# Reading a minibinder's interface with a Bdellovibrio YceI-like protein

The starting design is a helical minibinder of 92 residues that lays its second helix across the target, a lipid/polyisoprenoid-binding YceI-like domain-containing protein from an unclassified Bdellovibrio. All structures and binding outcomes here are model predictions, not experimental findings.

Target sequence: MKFFAALFITTALSAGAFAQSVTVDVILNPMGDFKAKTGAVTGQALIKGDEVSAENIVVDLRTLKTGVELRDKHTQKHLDTSAFPEAVLVSATGKAGKGKGKIKIKGVEKDIEGTYKVEGKTLQANFKLTLSDFGITDISYMGVGVEDEVTLNVAIPVK

Starting binder: SEELREKMIKEFEKIVKDFEKEIKKVKAKDKKKLAREKLSEVWDVFLEYAEKLGYDNEDEDEDNIPDPEAYKAMLKTSKRLKYLYRYYKRLQ

In silico complex, binder last:
Amino acid sequence: MKFFAALFITTALSAGAFAQSVTVDVILNPMGDFKAKTGAVTGQALIKGDEVSAENIVVDLRTLKTGVELRDKHTQKHLDTSAFPEAVLVSATGKAGKGKGKIKIKGVEKDIEGTYKVEGKTLQANFKLTLSDFGITDISYMGVGVEDEVTLNVAIPVK
Amino acid sequence: SEELREKMIKEFEKIVKDFEKEIKKVKAKDKKKLAREKLSEVWDVFLEYAEKLGYDNEDEDEDNIPDPEAYKAMLKTSKRLKYLYRYYKRLQ
């Protein structure tokens, strides 16, 4: 009597894959919050001595997901991703866990400040943005709006 | 449909029931965060209901409520969560 063993072949791969991501924490008015997430992030941070830097980190905004498909559609419209599909960290530098940079969204460049830490081969950064600085305003649906300040949580590889 | 609305309302009831159980167990400093999480769940459930009805046009008047009974149920549930939060906050 022969036992037929089902062999699960797990592709043992992705051991070198980077968990690149952007999460945007959005606070709603008058109630709740949500997260907009994407892994469609390119680019890397560089470490030199006790300083870190990054240039041209690109986020494909068309891939943002909010957990609800209707809200994903609203997000794409408010960001005007058909005309401005990308958010770009033009440049950033950091030292001692504090960073400064310049980000471009909807054709508008703004200075940003935040914090970072390096864990293994990944840099994790936290920055706040003011949506109205980029012309993203008057967001409301059925009496629920969006607070103007959002928080970005970014993970990118380090070289 | 009426079946979709009833499902939505049952999800609201579960969120409230879970909140009552959980808020008794969390530390005072975490009660506000828990309430915000439950309010977020209620809103997400309502949006999923609206999506299933085909309401995906952001050009619609924001004061045009596509299903007044569902919207009222969402508001009632949100008010109940806020009341329960204030109630349990005072008990600490």
């Amino acid at each position: 009597m022969k036992f037929f063993a089902a062999l699960f072949i797990t592709t043992a791969l992705s051991a070198g894959a980077f968990a690149q991501s952007v999460t945007v924490d959005v606070i709603l008015n008058p109630m709740g919050d949500f997260k907009a997430k994407t892994g469609a992030v390119t680019g890397q941070a560089l470490i030199k001595g006790d300083e870190v830097s990054a240039e041209n980190i690109v986020v494909d905004l068309r891939t943002l997901k909010t957990g609800v498909e209707l809200r994903d559609k609203h997000t794409q419209k408010h960001l005007d991703t058909s005309a401005f599909p990308e958010a770009v960290l033009v440049s950033a530098t950091g030292k001692a866990g504090k960073g400064k940079g310049k980000i471009k969204i909807k054709g508008v460049e703004k200075d940003i400040e935040g914090t970072y830490k390096v864990e293994g081969k990944t840099l994790q950064a936290n920055f706040k943005l003011t949506l109205s600085d980029f012309g993203i305003t008057d967001i409301s649906y059925m009496g629920v709006g969006v607070e103007d300040e959002v928080t970005l949580n970014v993970a990118i590889p380090v070289k | 449909s009426e079946e979709l609305r009833e499902k939505m309302i049952k999800e609201f009831e579960k969120i409230v029931k879970d909140f009552e159980k959980e808020i008794k167990k969390v530390k005072a400093k975490d009660k506000k965060k828990l309430a915000r999480e439950k309010l977020s769940e209620v809103w997400d459930v309502f949006l999923e209901y609206a999506e299933k009805l085909g309401y995906d046009n952001e050009d619609e008047d924001e004061d045009n409520i596509p299903d007044p009974e569902a919207y009222k149920a969402m508001l009632k549930t949100s008010k109940r969560l806020k009341y329960l939060y204030r109630y349990y906050k005072r008990l600490q």

On helix 2, the binder's W43 rests against the target's L28, Y141 and V144, while its R36 and D44 form salt bridges with the target's D33 and R71. The following loop reaches the target's K73, H74 and H78, and helix 3 meets the target's M31 and M142.

Substitutions are always in the binder. Each variant is made from the best design so far, the parent, and replaces it only by ranking better.

## The face of helix 2

What follows from W to Q at position 43 and E to Y at 48? The variant ranks far worse, with no reliable placement on the target. Glutamine probably cannot replace the broad ring lying against the target's L28, Y141 and V144, although the change at 48, beside the target's V68, may contribute.

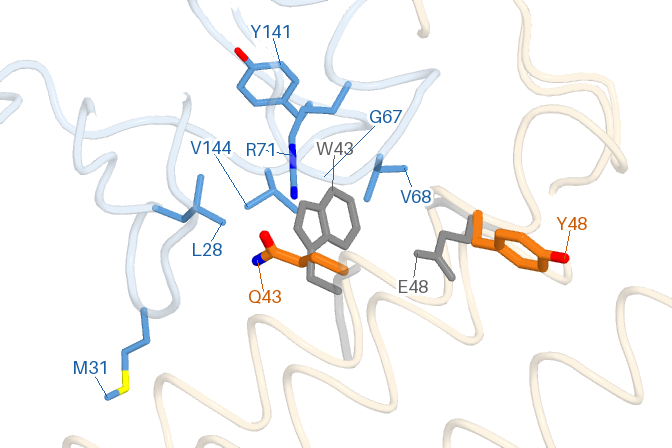
W to Q at 43 and E to Y at 48 near the target's L28, V68, Y141 and V144, with old side chains gray, new ones orange and target residues blue. Each close-up shows one of several predicted models, with close polar atoms joined by dashes; the text goes by what most predictions agree on, which may be fewer bonds.

How about R to E at position 36, L to Y at 39, E to S at 58 and E to H at 62? This ranks far worse, and its docking is uncertain. A negative charge replaces the arginine paired with the target's D33, plausibly causing repulsion. Serine may also be too short to reach the target's H74 and H78.

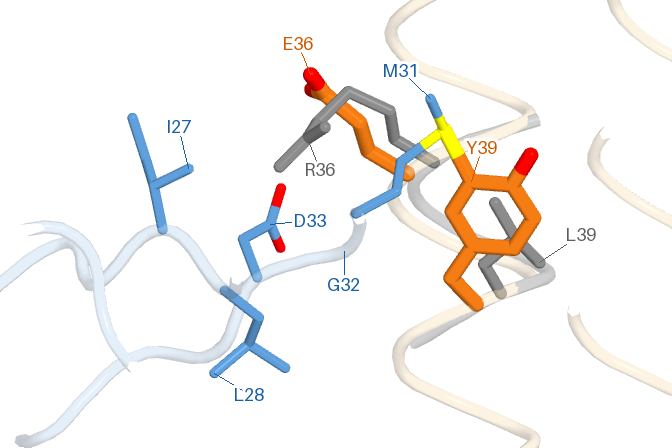
R to E at 36 and L to Y at 39 near the target's M31, G32 and D33.

What do S to T at position 40, D to E at 56 and R to K at 86 do? Together they rank worse. T40 keeps the hydrogen bond to the backbone of the target's D33 but loses the one to its side chain. E56 gives up the salt bridge with the target's K73, and position 86 stays off the interface. Either loss could matter.

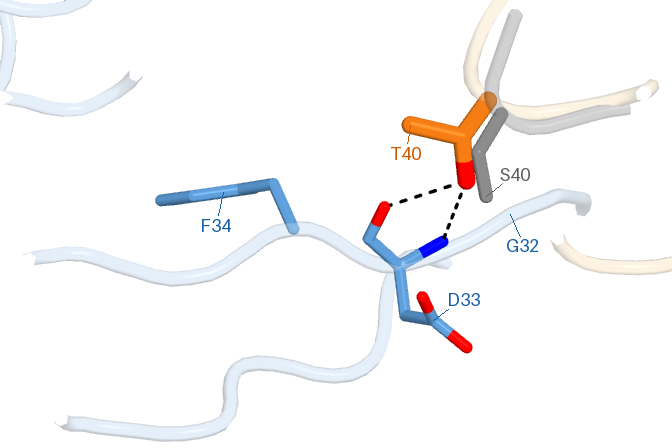
S to T at 40 beside the target's G32, D33 and F34.

Suppose I becomes V at position 23, W becomes Q at 43, D becomes E at 56 and S becomes L at 78? The result ranks far worse, without a dependable pose. Glutamine again replaces tryptophan, now in different company, strengthening the suspicion that this greasy target patch needs the large ring.

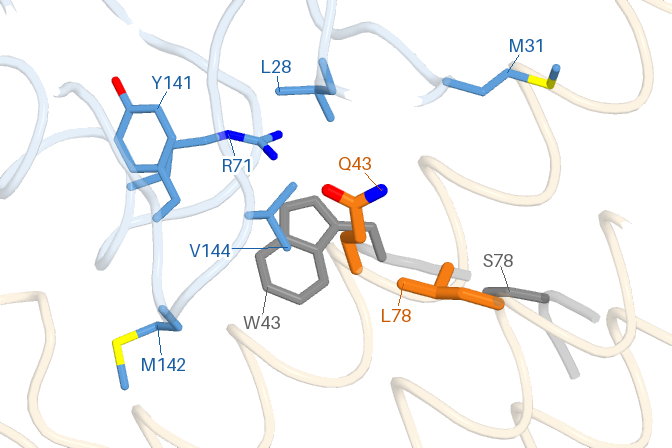
W to Q at 43 and S to L at 78 near the target's L28, M31, Y141 and V144.

## The loop and the middle of helix 2

Where do Y to Q at position 55, E to F at 62 and Y to W at 71 lead? They rank worse. F62 gains packing against the target's H74 and Y141, but Q55 makes no lasting contact. W71 still meets the target's M142 yet loses the hydrogen bond to its backbone, as R36 does with the target's G32. The added packing apparently does not compensate.

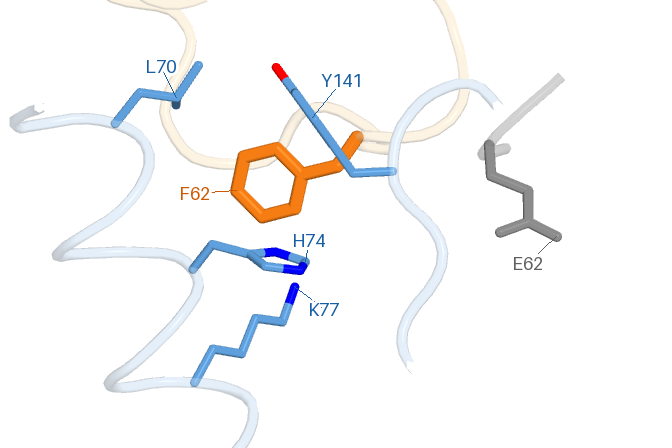
E to F at 62 near the target's H74 and Y141, with the old binder laid onto the new pose.

What of L to E at position 47, E to Q at 58 and E to D at 62? The combination ranks far worse and has no trustworthy pose. L47 lay against the target's R71 and Y141. Glutamate might seem a partner for that arginine, but burying a charge where leucine fitted is probably costly.

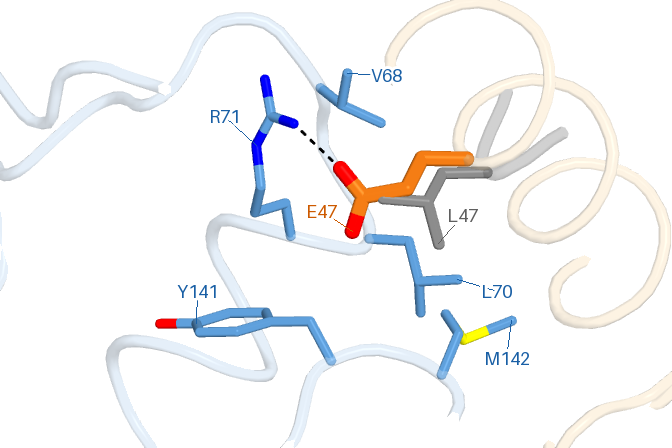
L to E at 47 near the target's V68, R71 and Y141.

How does the binder take R to Q at position 36, F to E at 46, A to E at 50 and E to N at 62? It ranks far worse, with its position unresolved. Glutamine cannot form the salt bridge to the target's D33, and new acids replace nonpolar residues near the target's M142 and L70. Any of these could be responsible.

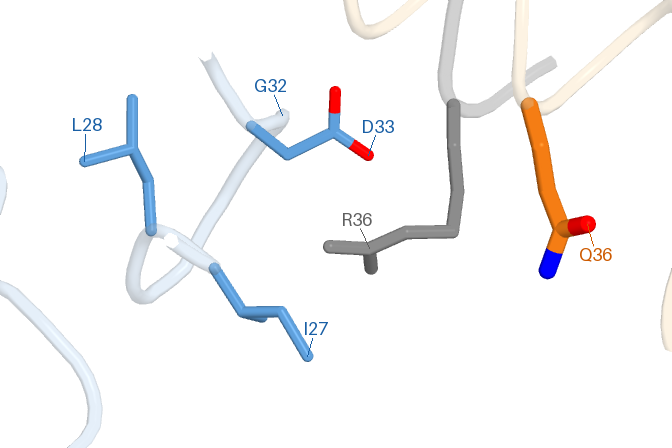
R to Q at 36 near the target's G32 and D33, with the variant laid onto the earlier design's pose.

What happens with L to I at position 47, E to D at 48 and E to Q at 51? This variant ranks far worse, and no convincing pose emerges. Q51 removes a like charge near the target's E69, so the old contacts offer little explanation. Perhaps isoleucine's branching spoils the fit at 47; both it and aspartate also favor helices less than the residues they replace.

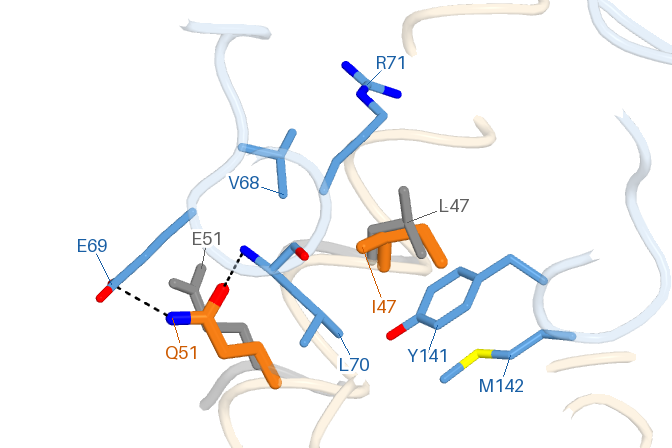
L to I at 47 and E to Q at 51 near the target's E69, R71 and Y141.

## Around the target's M31 and Y141

What comes of V to I at position 16, Y to F at 55 and S to L at 78? The variant ranks better and becomes the parent. Y55 only grazed the target, whereas F55 packs against the target's M142 and hydrogen-bonds through its own backbone to Y141. Shedding the hydroxyl may let the loop settle differently, though D56 loses its salt bridge. Neither I16 nor L78 holds a target contact, but either could help the fold.

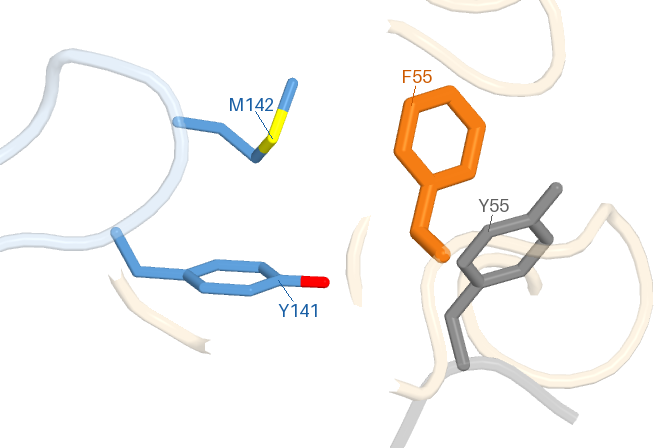
Y to F at 55 beside the target's Y141 and M142.

And L to I at position 39 with E to Q at 62? The pair ranks worse. I39 meets the target's M31 just as leucine did, and position 62 remains peripheral, so the contacts do not explain the decline.

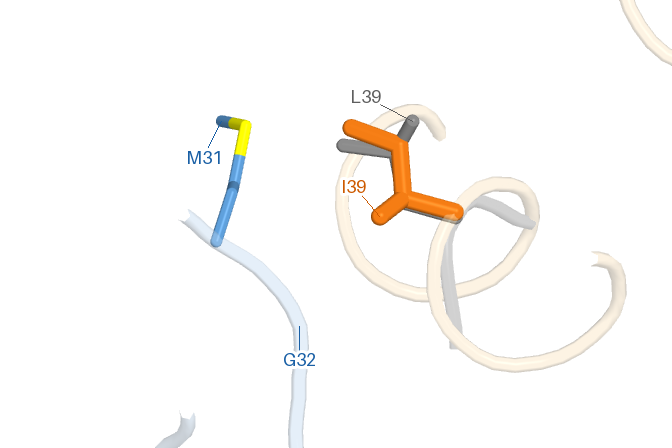
L to I at 39 beside the target's M31 and G32.

What is the effect of L to F at position 53, D to E at 56, E to V at 60 and L to K at 75? This set ranks better, and all of it passes into the new parent. E56 packs on the target's L70, pairs with K73 and makes a backbone hydrogen bond to H74. The other new residues touch lightly or not at all. The binder's A50, L78 and L81 gain packing, while its Y71 loses a hydrogen bond. Glutamate at 56 appeared earlier in variants that ranked worse, so its reach seems useful only in suitable surroundings.

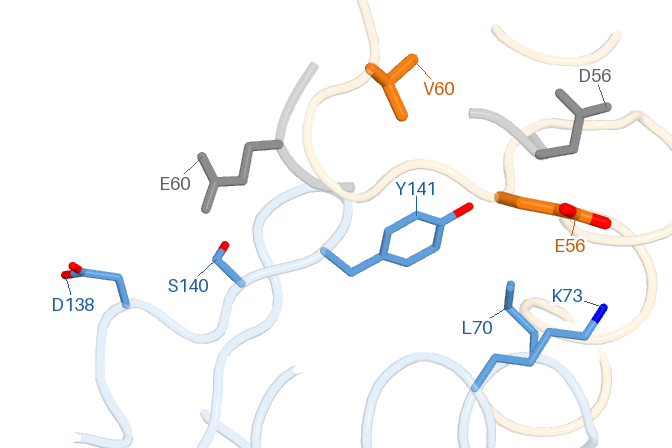
D to E at 56 and E to V at 60 near the target's L70, K73 and Y141.

How do W to M at position 43, F to I at 55 and N to M at 57 fare? They rank far worse. M43 retains only the target's V144, and I55 loses the backbone bond to the target's Y141. M57 reaches that tyrosine, but the binder's L47 and A50 leave it. Being hydrophobic is apparently not enough at 43.

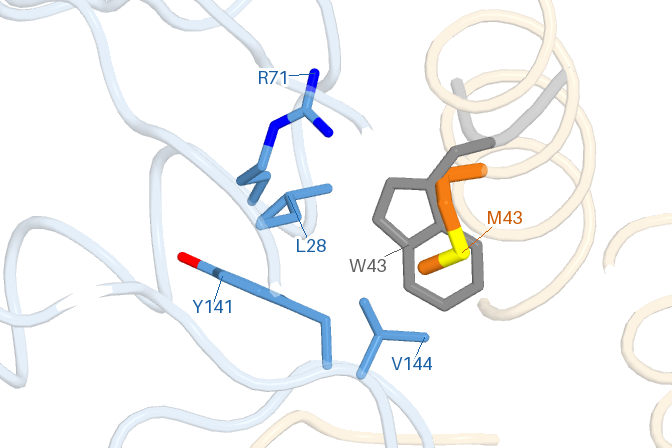
W to M at 43 among the target's L28, Y141 and V144.

What about L to I at position 39, D to Q at 44, F to W at 55 and Y to R at 85? The variant ranks far worse and cannot be placed with confidence. It removes the acid paired with the target's R71 and the ring covering the target's P30 and M31, while enlarging the ring at 55. These effects cannot be separated.

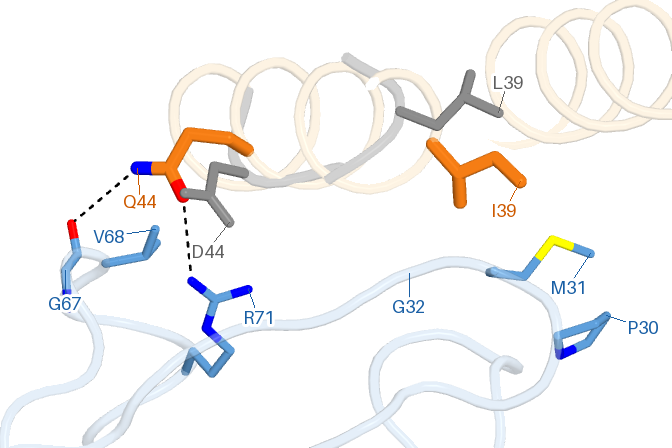
D to Q at 44 and L to I at 39 near the target's M31, V68 and R71.

## Helix 2 and its flanks

Where do E to K at position 2 and N to D at 57 leave the design? It ranks better, and both substitutions are carried forward. K2 is off the interface, and D57 merely brushes the target's Y141, as asparagine did. The binder's W43 gains the target's M31 while its K82 loses it. The contacts give no clear reason for the improvement.

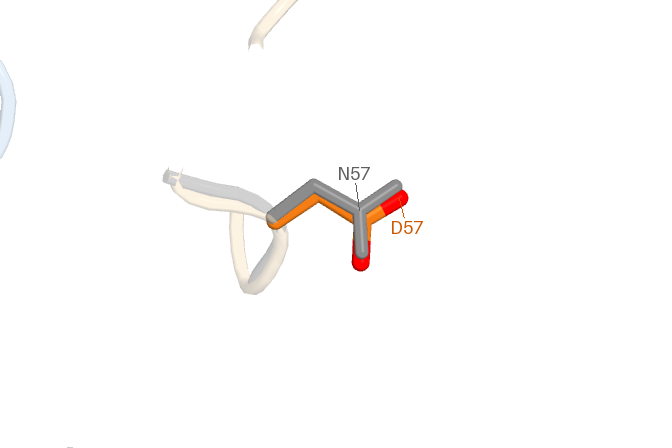
N to D at 57, with no target residue close enough to be drawn.

What results from E to Y at positions 51 and 56, D to M at 57 and Y to P at 85? The outcome ranks worse. Y51 hydrogen-bonds to the target's E69, and Y56 keeps the backbone bond to the target's H74, but both salt bridges to the target's K73 vanish. Proline abandons the target's P30 and M31 and may also distort helix 3.

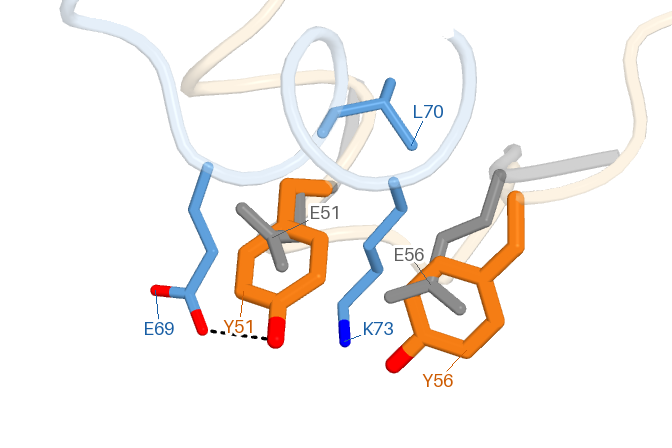
E to Y at 51 and 56 near the target's E69, L70 and K73.

How do I to V at position 23, K to R at 31 and W to H at 43 compare? They rank far worse, and the pose shifts. Only position 43 touches the target, making it the likeliest cause. Histidine keeps the target's Y141 and V144, adding a hydrogen bond to the Y141 backbone, but its smaller ring loses L28 and M31.

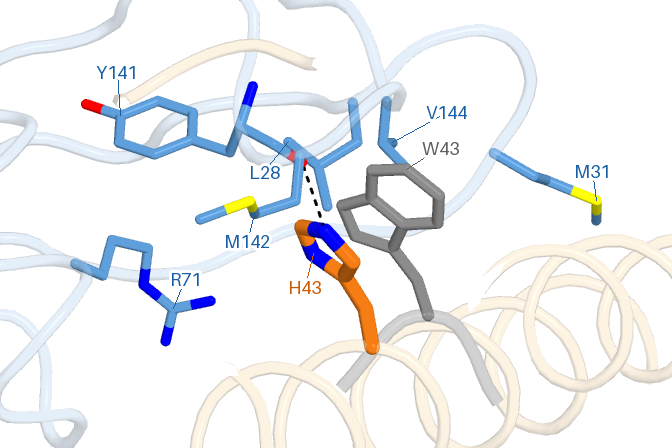
W to H at 43 among the target's L28, M31, Y141 and V144.

What happens on changing R to H at position 36, W to L at 43, E to M at 58 and K to Y at 82? This ranks far worse. L43 meets only the target's V144, H36 trades the salt bridge with the target's D33 for a hydrogen bond, and M58 cannot keep the hydrogen bond to the target's H78. Y82 preserves contact with the target's P30. Lost coverage at 43 is again a likely contributor.

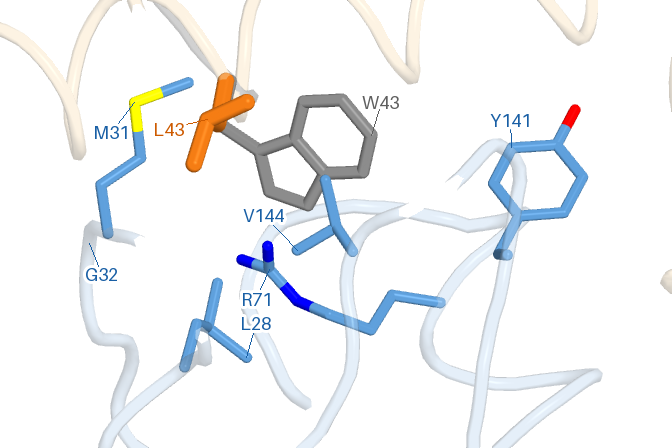
W to L at 43 among the target's L28, M31, Y141 and V144.

What do D to S at position 44, F to L at 46, E to V at 48 and K to R at 82 produce? The variant ranks worse. R82 adds a hydrogen bond to the backbone of the target's G143. However, S44 reduces the salt bridge with the target's R71 to a hydrogen bond, and L46 only skims the target's M142. Packing on the target's P30 and M31 also thins, and these losses probably outweigh the gain.

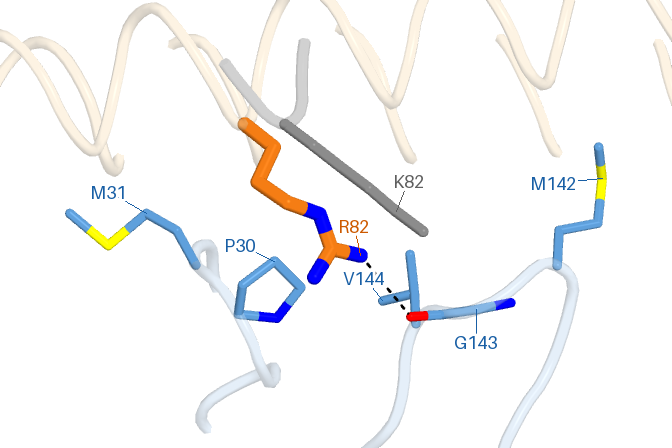
K to R at 82 near the target's P30 and G143.

## The whole interface

The best design is the parent that gained K2 and D57, having already acquired I16, F55 and L78, then F53, E56, V60 and K75. It ranks far better than the start, with a confidently predicted interface.

Final binder: SKELREKMIKEFEKIIKDFEKEIKKVKAKDKKKLAREKLSEVWDVFLEYAEKFGFEDEDVDEDNIPDPEAYKAMKKTLKRLKYLYRYYKRLQ

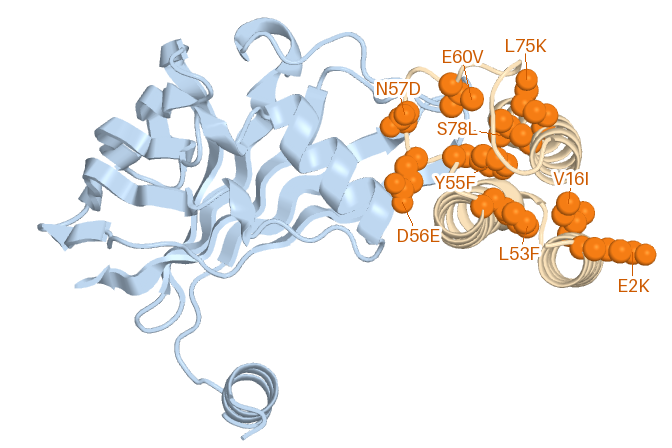
The final complex, with the target pale blue, the binder pale orange and side chains that differ from the start as orange spheres.

The predictions favor a hydrophobic center built on the binder's W43, spanning the target's L28, M31, Y141 and V144. Every variant replacing it ranks far worse, though none changes it alone. Around it they favor leucine at 39 and 47, phenylalanine at 46 and alanine at 50. On helix 3, Y71 and L78 cover the target's M142, while L81, K82 and Y85 cover its P30 and M31.

At the rim, they favor complementary polar groups: R36 and S40 for the target's D33, D44 for its R71, E51 and E56 for its K73, and E58 for its H78. Backbone hydrogen bonds from the binder's F55 and E56 hold the loop against the target.

The predictions argue against shrinking the central aromatic residues, putting acids into the hydrophobic face, or trading salt bridges for neutral contacts. Because substitutions came in groups, these preferences are inferences, and even a conservative swap needs judging in its own surroundings.